Substitutions in an antibody Fv designed against a Nocardia TetR family regulator

The target was a TetR family transcriptional regulator from Nocardia: MSALWPAIKATPERQVRTLEATIAALRRRWDGRADCVADPAVSALFRDLDTEVAAYLQLCAERSQTQWIEPVEAIAAYVVAVMQGTILRWLADCDDETTLVVFDDLVSTLTTKAVDL

The starting Fv, numbered sequentially along each chain: VH: EVQLQESGPSLVKPSQTLSLTCSVTGDSVTSRYWSWIRKFPGNKLEYMGYILPSGSAYYHPSLKSRISITRDTSKNQYYLQLNSVTTEDTATYYCASYQPDVWGAGTTVTVSS VL: DIVLTQSPATLSVTPGDSVSLSCRASQSVFSALHWYQQKSHESPRLLIKYASYRDSGIPSRFSGSGSGTDFTLSINSVETEDFGMYFCQQFYLSPLTFGGGTKLEIK

Backbone model:
Amino acid sequence: MSALWPAIKATPERQVRTLEATIAALRRRWDGRADCVADPAVSALFRDLDTEVAAYLQLCAERSQTQWIEPVEAIAAYVVAVMQGTILRWLADCDDETTLVVFDDLVSTLTTKAVDL
Amino acid sequence: EVQLQESGPSLVKPSQTLSLTCSVTGDSVTSRYWSWIRKFPGNKLEYMGYILPSGSAYYHPSLKSRISITRDTSKNQYYLQLNSVTTEDTATYYCASYQPDVWGAGTTVTVSS
Amino acid sequence: DIVLTQSPATLSVTPGDSVSLSCRASQSVFSALHWYQQKSHESPRLLIKYASYRDSGIPSRFSGSGSGTDFTLSINSVETEDFGMYFCQQFYLSPLTFGGGTKLEIK
């Protein structure tokens, strides 16, 4: 995980597309509709991200010979939420230092969710 | 060293509630996710569900309407309740860590008139 | 639910034979698959972690391979203490599921 931010920074297109789709979905909700209606396309983008992160989390756990003590799909959704929020914030302020601090805290939190095998 | 030990009745009548206890030593019942797993005659294993440190539980969808997993932090124990049992619930019941990487010895429960 | 299909259901061998046990997943579980051994009157024992890593204390005659949907447990030169049940288990997505098992028995 220590190389997470450089890797994200080097491959921004997928993250930006997900953020754009999320903003588009929010705009439709603000057009006067009160109910939460799931957007199939945006939902699929989040499922794709969750799937990629879940696979990565399992690879990391395999390399360290640990296992997650919580459902990996829930951990993946948590990671995706942090990544998306942090990237959105970074796009606004270009603050690399805050971004790295947030990701360090994320990594620290994740270590509490795995045990040695 | 973490150790798990099941206790409860070996015979339960159809339509009754099966209640089992898992005693945890060497670790806190609130430090990890703890699970119940059963093995049917014919050697099929089923992951029944687990309990979180918070006390919330997750259940296999096929059991969701009749299963309950709870805990008692003062006794360092967690529990299985399975309502409305039938002969198809005859199995060896194990408590285990979430993964699972630690298993109890198992307790055989027969559901019979 | 991710279904794990193990084959064969029963495998009869003579000590000294080498064998392979199959586990097939209904969708990719990547490498998130464990193998367990269960002998009569015992709890299951973890053999192979993450499809290919032997757990501590497991003899080198046991090995695992595969990723995605197709996995193999191999036992080189079966010994008399190896007879029993073998299960695969996926932990990629909830609910965690087990295969139906392969019984390894003496011929």
């Amino acid at each position: 995980m220590s190389a997470l931010w450089p890797a994200i920074k080097a491959t921004p297109e997928r993250q930006v597309r997900t953020l754009e789709a999320t903003i588009a979905a929010l705009r439709r909700r603000w057009d006067g509709r009160a109910d939460c209606v799931a957007d199939p396309a945006v939902s699929a983008l989040f499922r794709d991200l969750d799937t990629e992160v879940a696979a990565y989390l399992q690879l990391c756990a395999e390399r360290s010979q640990t296992q997650w003590i919580e459902p990996v799909e829930a951990i993946a959704a948590y990671v995706v939420a942090v990544m998306q929020g942090t990237i959105l914030r970074w796009l606004a302020d270009c603050d690399d230092e805050t971004t790295l601090v947030v990701f360090d805290d994320l990594v620290s939190t994740l270590t509490t969710k795995a045990v040695d095998l | 060293e973490v150790q798990l030990q099941e206790s409860g009745p070996s015979l339960v009548k159809p339509s009754q509630t099966l209640s089992l206890t898992c005693s945890v030593t060497g670790d806190s019942v609130t430090s990890r996710y703890w699970s119940w797993i059963r093995k049917f005659p014919g050697n099929k294993l089923e992951y029944m569900g687990y309990i979180l440190p918070s006390g919330s539980a997750y259940y296999h969808p096929s059991l969701k309407s009749r299963i309950s997993i709870t805990r008692d932090t003062s006794k360092n124990q967690y529990y299985l309740q399975l309502n409305s049992v039938t002969t198809e619930d005859t199995a060896t019941y194990y408590c285990a860590s979430y993964q699972p990487d630690v298993w109890g010895a198992g307790t055989t429960v027969t559901v019979s008139s | 639910d991710i279904v794990l299909t193990q084959s064969p259901a029963t495998l009869s061998v003579t000590p000294g034979d080498s064998v392979s046990l199959s586990c097939r997943a209904s969708q990719s579980v990547f490498s998130a698959l464990h193998w367990y051994q269960q002998k009569s009157h015992e709890s299951p024992r973890l053999l192979i972690k993450y499809a290919s890593y032997r757990d501590s204390g497991i003899p080198s005659r046991f090995s695992g391979s595969g990723s995605g949907t197709d996995f193999t447990l191999s036992i080189n030169s079966v010994e008399t203490e190896d007879f029993g049940m073998y299960f695969c288990q996926q932990f990629y997505l909830s609910p965690l599921t087990f295969g139906g098992g392969t019984k390894l028995e003496i011929k």

All structures and substitution effects here were computed, not measured.

The first candidate changed VH tyrosine 33 to methionine, VL phenylalanine 91 to tyrosine and VL leucine 93 to arginine. It was predicted to bind far more weakly than the starting design, which was retained. VH Tyr33 had rested on target Ile69, Glu70 and Pro71, VL Phe91 on target Gln58 and Gln67, and VL Leu93 on target Glu73. No reliable pose emerged, so the damage could not be located.

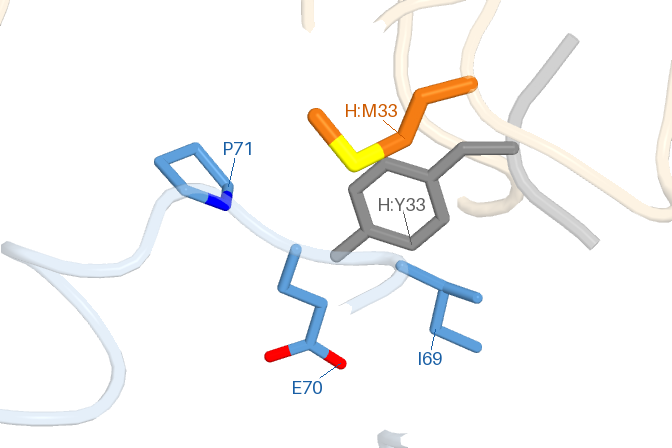
VH tyrosine 33 to methionine beside target Ile69, Glu70 and Pro71, with the old side chain gray, the new one orange and the target blue. Here and below, any dashes link polar atoms that lie close in one sampled model; the text counts only contacts that most of the models share.

Changing VH proline 53 to arginine, VL serine 31 to asparagine and VL tyrosine 92 to phenylalanine increased predicted affinity, giving a new best design so far. Where proline had no stable contact, VH Arg53 formed a salt bridge with target Glu70, despite the like charge of target Lys113 nearby. VL Ser31 had only grazed target Glu62, whereas the longer asparagine hydrogen bonded to it and to the Gln58 backbone. Without its hydroxyl, the VL 92 ring spread from target Ala54 onto Thr51 and Ala55, a helical patch rich in methyl groups. Any of these could have helped.

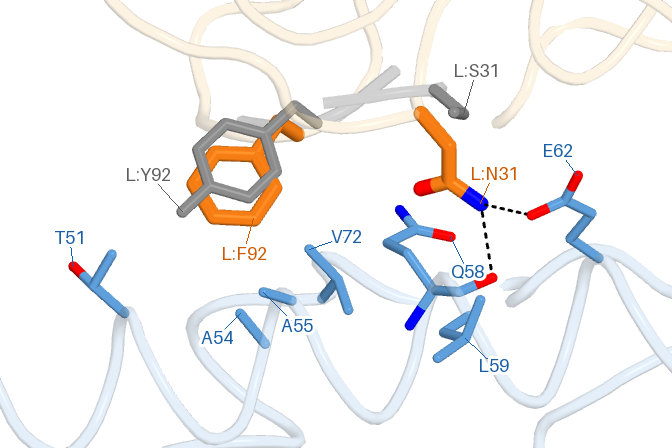
VL tyrosine 92 to phenylalanine and serine 31 to asparagine, with target Thr51, Ala54, Ala55, Gln58 and Glu62.

Three VL substitutions, phenylalanine 30 to valine, tyrosine 50 to serine and tyrosine 53 to histidine, were predicted to benefit binding, and all were carried forward. Val30 left target Thr51 and settled against Ala55, Gln58 and Leu59, a plausible fit for a compact hydrophobic group. His53 kept the hydrogen bond to target Glu62 and traded Gln65 for Leu117. Ser50 surrendered most of the tyrosine's packing on target Ala61, Glu62 and Leu117, plus its bond to the Thr66 backbone, so that ring was apparently dispensable in this combination.

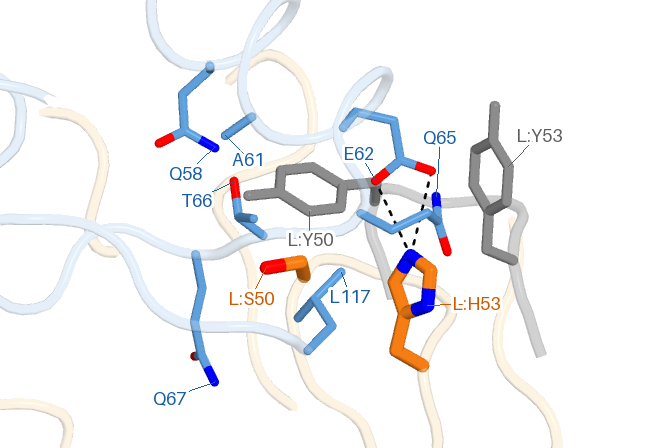
VL tyrosine 50 to serine and tyrosine 53 to histidine, with target Ala61, Glu62, Gln65, Thr66 and Leu117.

The candidate with VH tyrosine 33 to arginine, VH tyrosine 50 to leucine and VL alanine 32 to leucine was a much weaker predicted binder than the best design so far and was dropped. Its placement was uncertain. Both tyrosines had covered target Pro71, and aromatic rings pack well on proline, so losing them may have hurt. Leucine may also have crowded target Gln58, which VL Ala32 had touched.

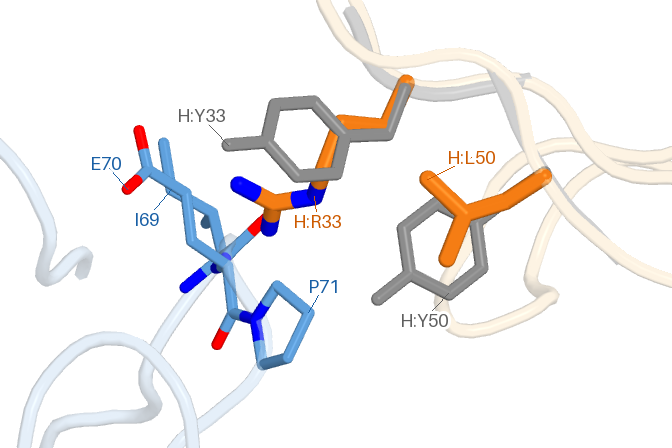
VH tyrosine 33 to arginine and tyrosine 50 to leucine, laid onto the earlier pose beside target Ile69, Glu70 and Pro71.

Changing VH arginine 53 to glutamine and VL phenylalanine 92 to tyrosine sharply decreased predicted affinity, and neither was kept. Neutral glutamine lost the salt bridge and hardly reached target Glu70. VL Tyr92 preserved the ring's packing and added a hydrogen bond to the target Thr51 backbone, making the lost charge pair the more visible explanation.

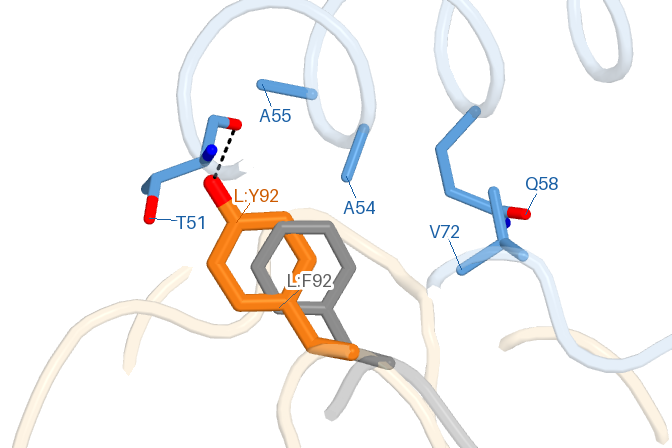
VL phenylalanine 92 to tyrosine, with target Thr51, Ala54 and Ala55.

In VL, serine 52 to aspartate, histidine 53 to arginine and leucine 93 to phenylalanine were predicted to be highly detrimental and were discarded. Asp52 put a negative charge near target Glu62, which serine had merely brushed. VL Arg53 bonded to target Gln65 instead of Glu62, and Phe93 loosened the contact with target Glu73. Repulsion and lost contacts probably compounded each other.

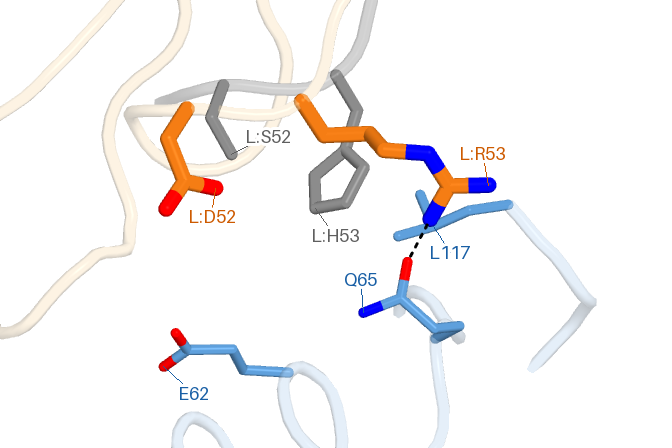
VL histidine 53 to arginine and serine 52 to aspartate, with target Glu62, Gln65 and Leu117.

Combining VH arginine 53 to glutamine with VL valine 30 to histidine and alanine 32 to glycine gave a far weaker predicted binder, also set aside. No dependable pose was found. The substitutions removed the charge facing target Glu70, put a polar ring where valine had met target Ala55 and Leu59, and deleted the methyl group against target Gln58.

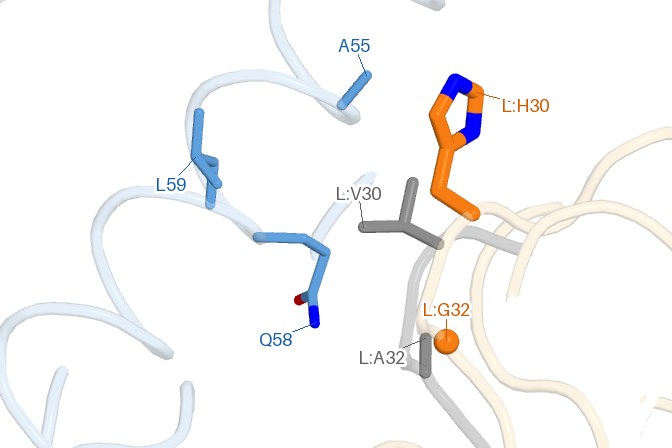
VL valine 30 to histidine and alanine 32 to glycine, with target Ala55, Gln58 and Leu59.

Changing VL asparagine 31 to serine, phenylalanine 91 to glycine and phenylalanine 92 to arginine greatly lowered predicted affinity, so the best design so far stood. Again the pose was unresolved. Serine was perhaps too short to replace asparagine's hydrogen bonds to target Gln58 and Glu62, and arginine seemed ill suited to the target's alanine patch. Phe91 had had little contact, though glycine could have loosened its loop.

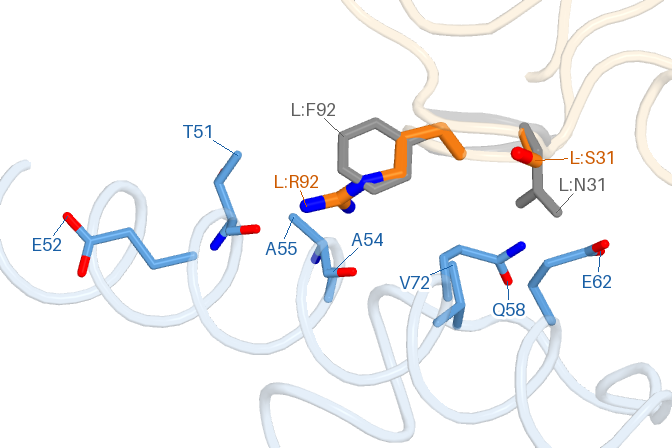
VL phenylalanine 92 to arginine and asparagine 31 to serine, laid onto the earlier pose near target Thr51, Ala54, Ala55, Gln58 and Glu62.

VL valine 30 to leucine, histidine 53 to tyrosine and phenylalanine 92 to tyrosine were expected to harm binding severely and were not kept. Each enlarged a residue touching the target, near Leu59, Glu62 and Ala54 respectively. Crowding was possible, but without a credible pose the result went unexplained.

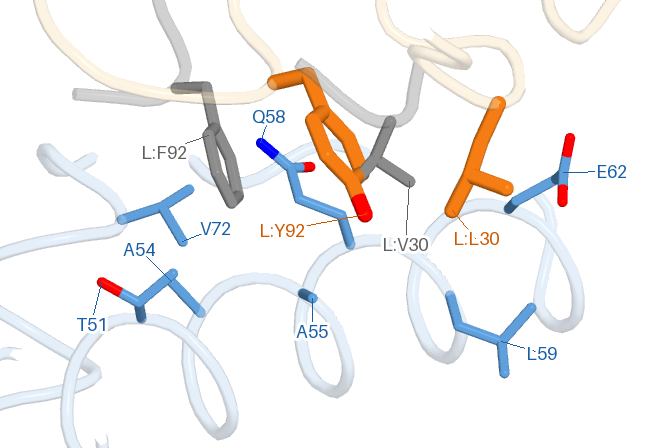
VL phenylalanine 92 to tyrosine and valine 30 to leucine, with target Thr51, Ala54, Ala55, Gln58 and Leu59.

The candidate with VL lysine 49 to histidine, phenylalanine 91 to tyrosine and serine 94 to glutamate was predicted to bind much more weakly and was rejected. His49 kept target Leu117 and added Gln67, while Tyr91 stayed as peripheral as phenylalanine. The likeliest problem was Glu94, which retained the backbone hydrogen bond to target Glu73 but replaced serine's side-chain bond with a repelling charge.

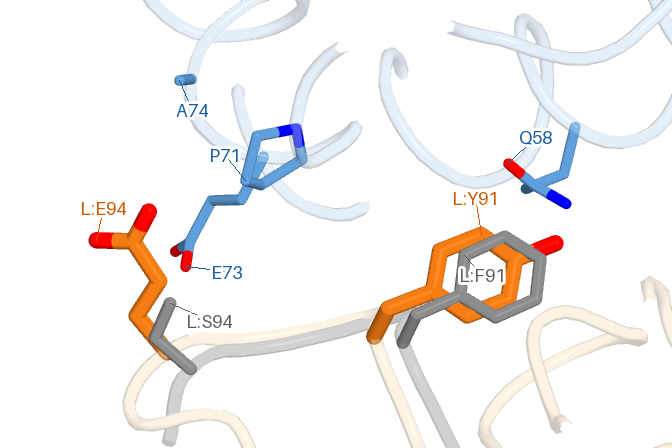
VL serine 94 to glutamate and phenylalanine 91 to tyrosine, with target Gln58, Pro71 and Glu73.

Substituting VH tyrosine 50 to histidine, VH tyrosine 98 to phenylalanine and VL asparagine 31 to arginine cut predicted affinity heavily, and none was adopted. Both tyrosines had lain against target Pro71, and asparagine had bridged target Gln58 and Glu62. Arginine might seem a natural partner for Glu62, but this candidate had no trustworthy pose in which to judge it.

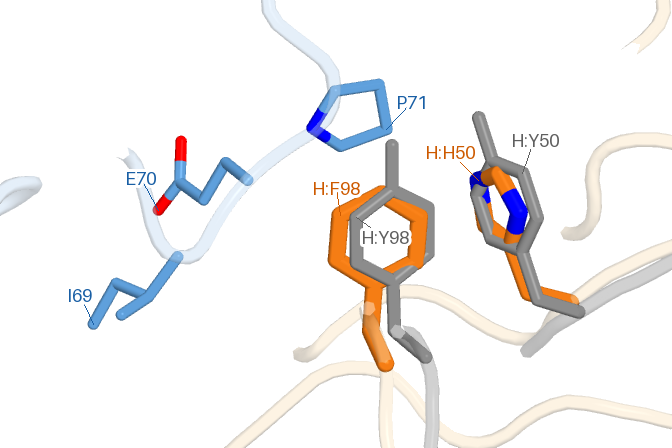
VH tyrosine 98 to phenylalanine and tyrosine 50 to histidine, with target Ile69, Glu70 and Pro71.

VL histidine 53 to tyrosine, phenylalanine 91 to methionine and phenylalanine 92 to tyrosine were predicted to be strongly unfavorable and were dropped. Tyr53 lost target Glu62, Tyr92 left the alanine patch, and VL Val30 slipped off target Ala55 and Gln58. The backbones of VL 91 and 92 now bonded to target Gln58, and VH gained hydrogen bonds too, but these apparently could not repay the lost contacts.

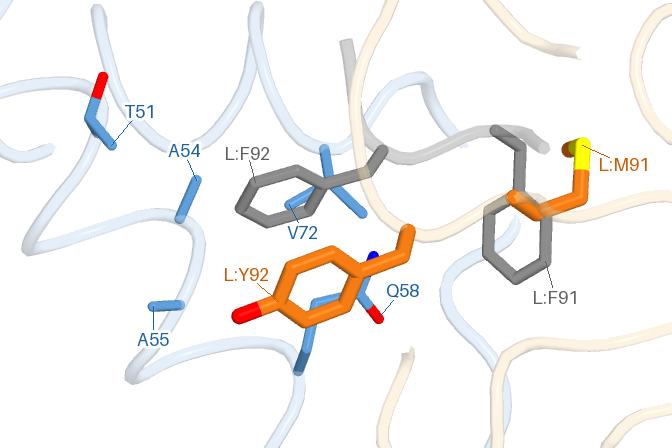
VL phenylalanine 92 to tyrosine and phenylalanine 91 to methionine, with target Thr51, Ala54, Ala55 and Gln58.

With VH leucine 52 to asparagine and glutamine 99 to isoleucine, the next candidate was a stronger predicted binder and became the best design so far. Neither residue at VH 52 held a contact, and Ile99 only skimmed target Gln67 and Ile69, much as glutamine had skimmed Ile69. VH Tyr33 gained a hydrogen bond to target Glu70, so the benefit may have been indirect.

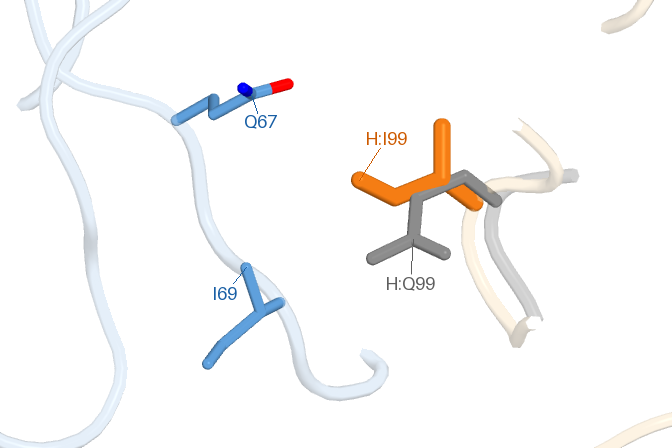
VH glutamine 99 to isoleucine, with target Gln67 and Ile69.

Changing VH tyrosine 50 to histidine, VL lysine 49 to arginine and VL phenylalanine 92 to tyrosine reduced predicted affinity greatly, and the candidate was discarded. The smaller VH His50 nearly lost target Pro71. VL Tyr92 exchanged packing on target Thr51 for a hydrogen bond to its backbone. VL Arg49 bonded to target Gln67, but that seemingly did not offset the weaker ring packing.

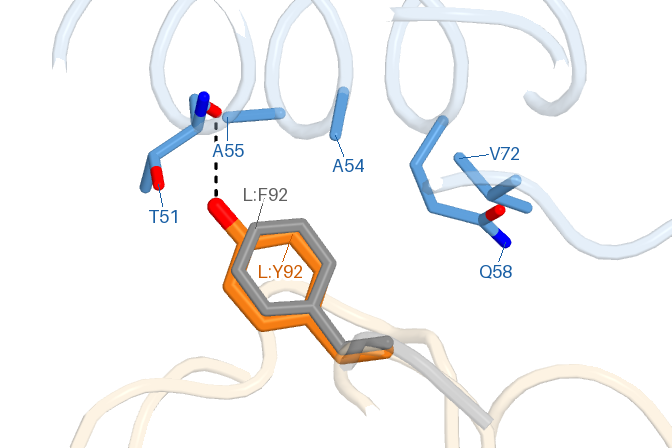
VL phenylalanine 92 to tyrosine, with target Thr51, Ala54 and Ala55.

VL valine 30 to phenylalanine, lysine 49 to arginine and phenylalanine 91 to arginine were predicted to be very damaging and were not retained. Phe30 touched the same residues as valine, Arg49 again bonded to target Gln67, and Arg91 left target Gln58 for the Trp68 backbone. Meanwhile VL Asn31 and His53 both lost their hydrogen bonds to target Glu62, a plausible cause.

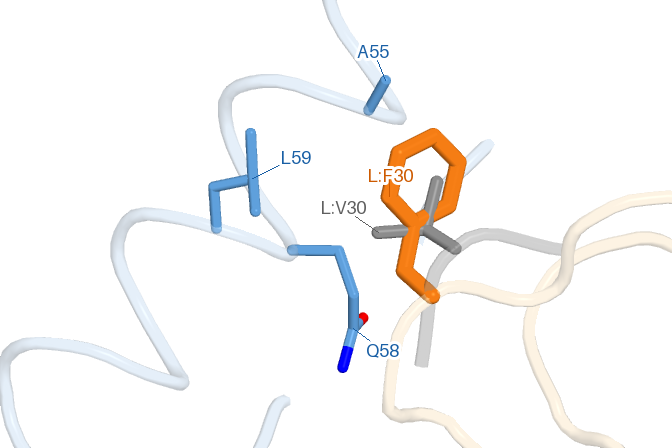
VL valine 30 to phenylalanine, with target Ala55, Gln58 and Leu59.

The best design overall was the thirteenth candidate: VH: EVQLQESGPSLVKPSQTLSLTCSVTGDSVTSRYWSWIRKFPGNKLEYMGYINRSGSAYYHPSLKSRISITRDTSKNQYYLQLNSVTTEDTATYYCASYIPDVWGAGTTVTVSS VL: DIVLTQSPATLSVTPGDSVSLSCRASQSVVNALHWYQQKSHESPRLLIKSASHRDSGIPSRFSGSGSGTDFTLSINSVETEDFGMYFCQQFFLSPLTFGGGTKLEIK

It carried VH Asn52, Arg53 and Ile99 and VL Val30, Asn31, Ser50, His53 and Phe92. It was predicted to bind far better than the start, with moderate confidence in the interface.

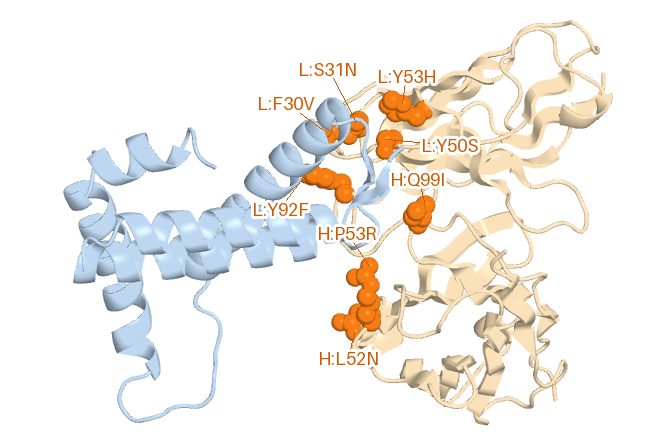
The final complex, with the target pale blue, the binder pale orange and side chains differing from the start as orange spheres.

No substitution was tested alone, so the preferences are inferences. On the target's Ile69 to Pro71 loop, the predictions favored tyrosines at VH 33, 50 and 98, with VH Arg53 pairing with Glu70. Along the target helix from Thr51 to Glu62, they favored nonpolar packing from VL Phe92, Val30, Ala32 and Phe91, with VL Asn31 and His53 hydrogen bonding to Glu62. Target Glu73 suited VL Leu93 and the hydroxyl of Ser94, while target Leu117 rested against VL Lys49 and His53.

The predictions disfavored acidic residues near target Glu62 or Glu73, losing the rings over Pro71, and trading established contacts for new bonds to Gln65 or Gln67. Every candidate that restored tyrosine at VL 92 also fared much worse in prediction, though always alongside other substitutions.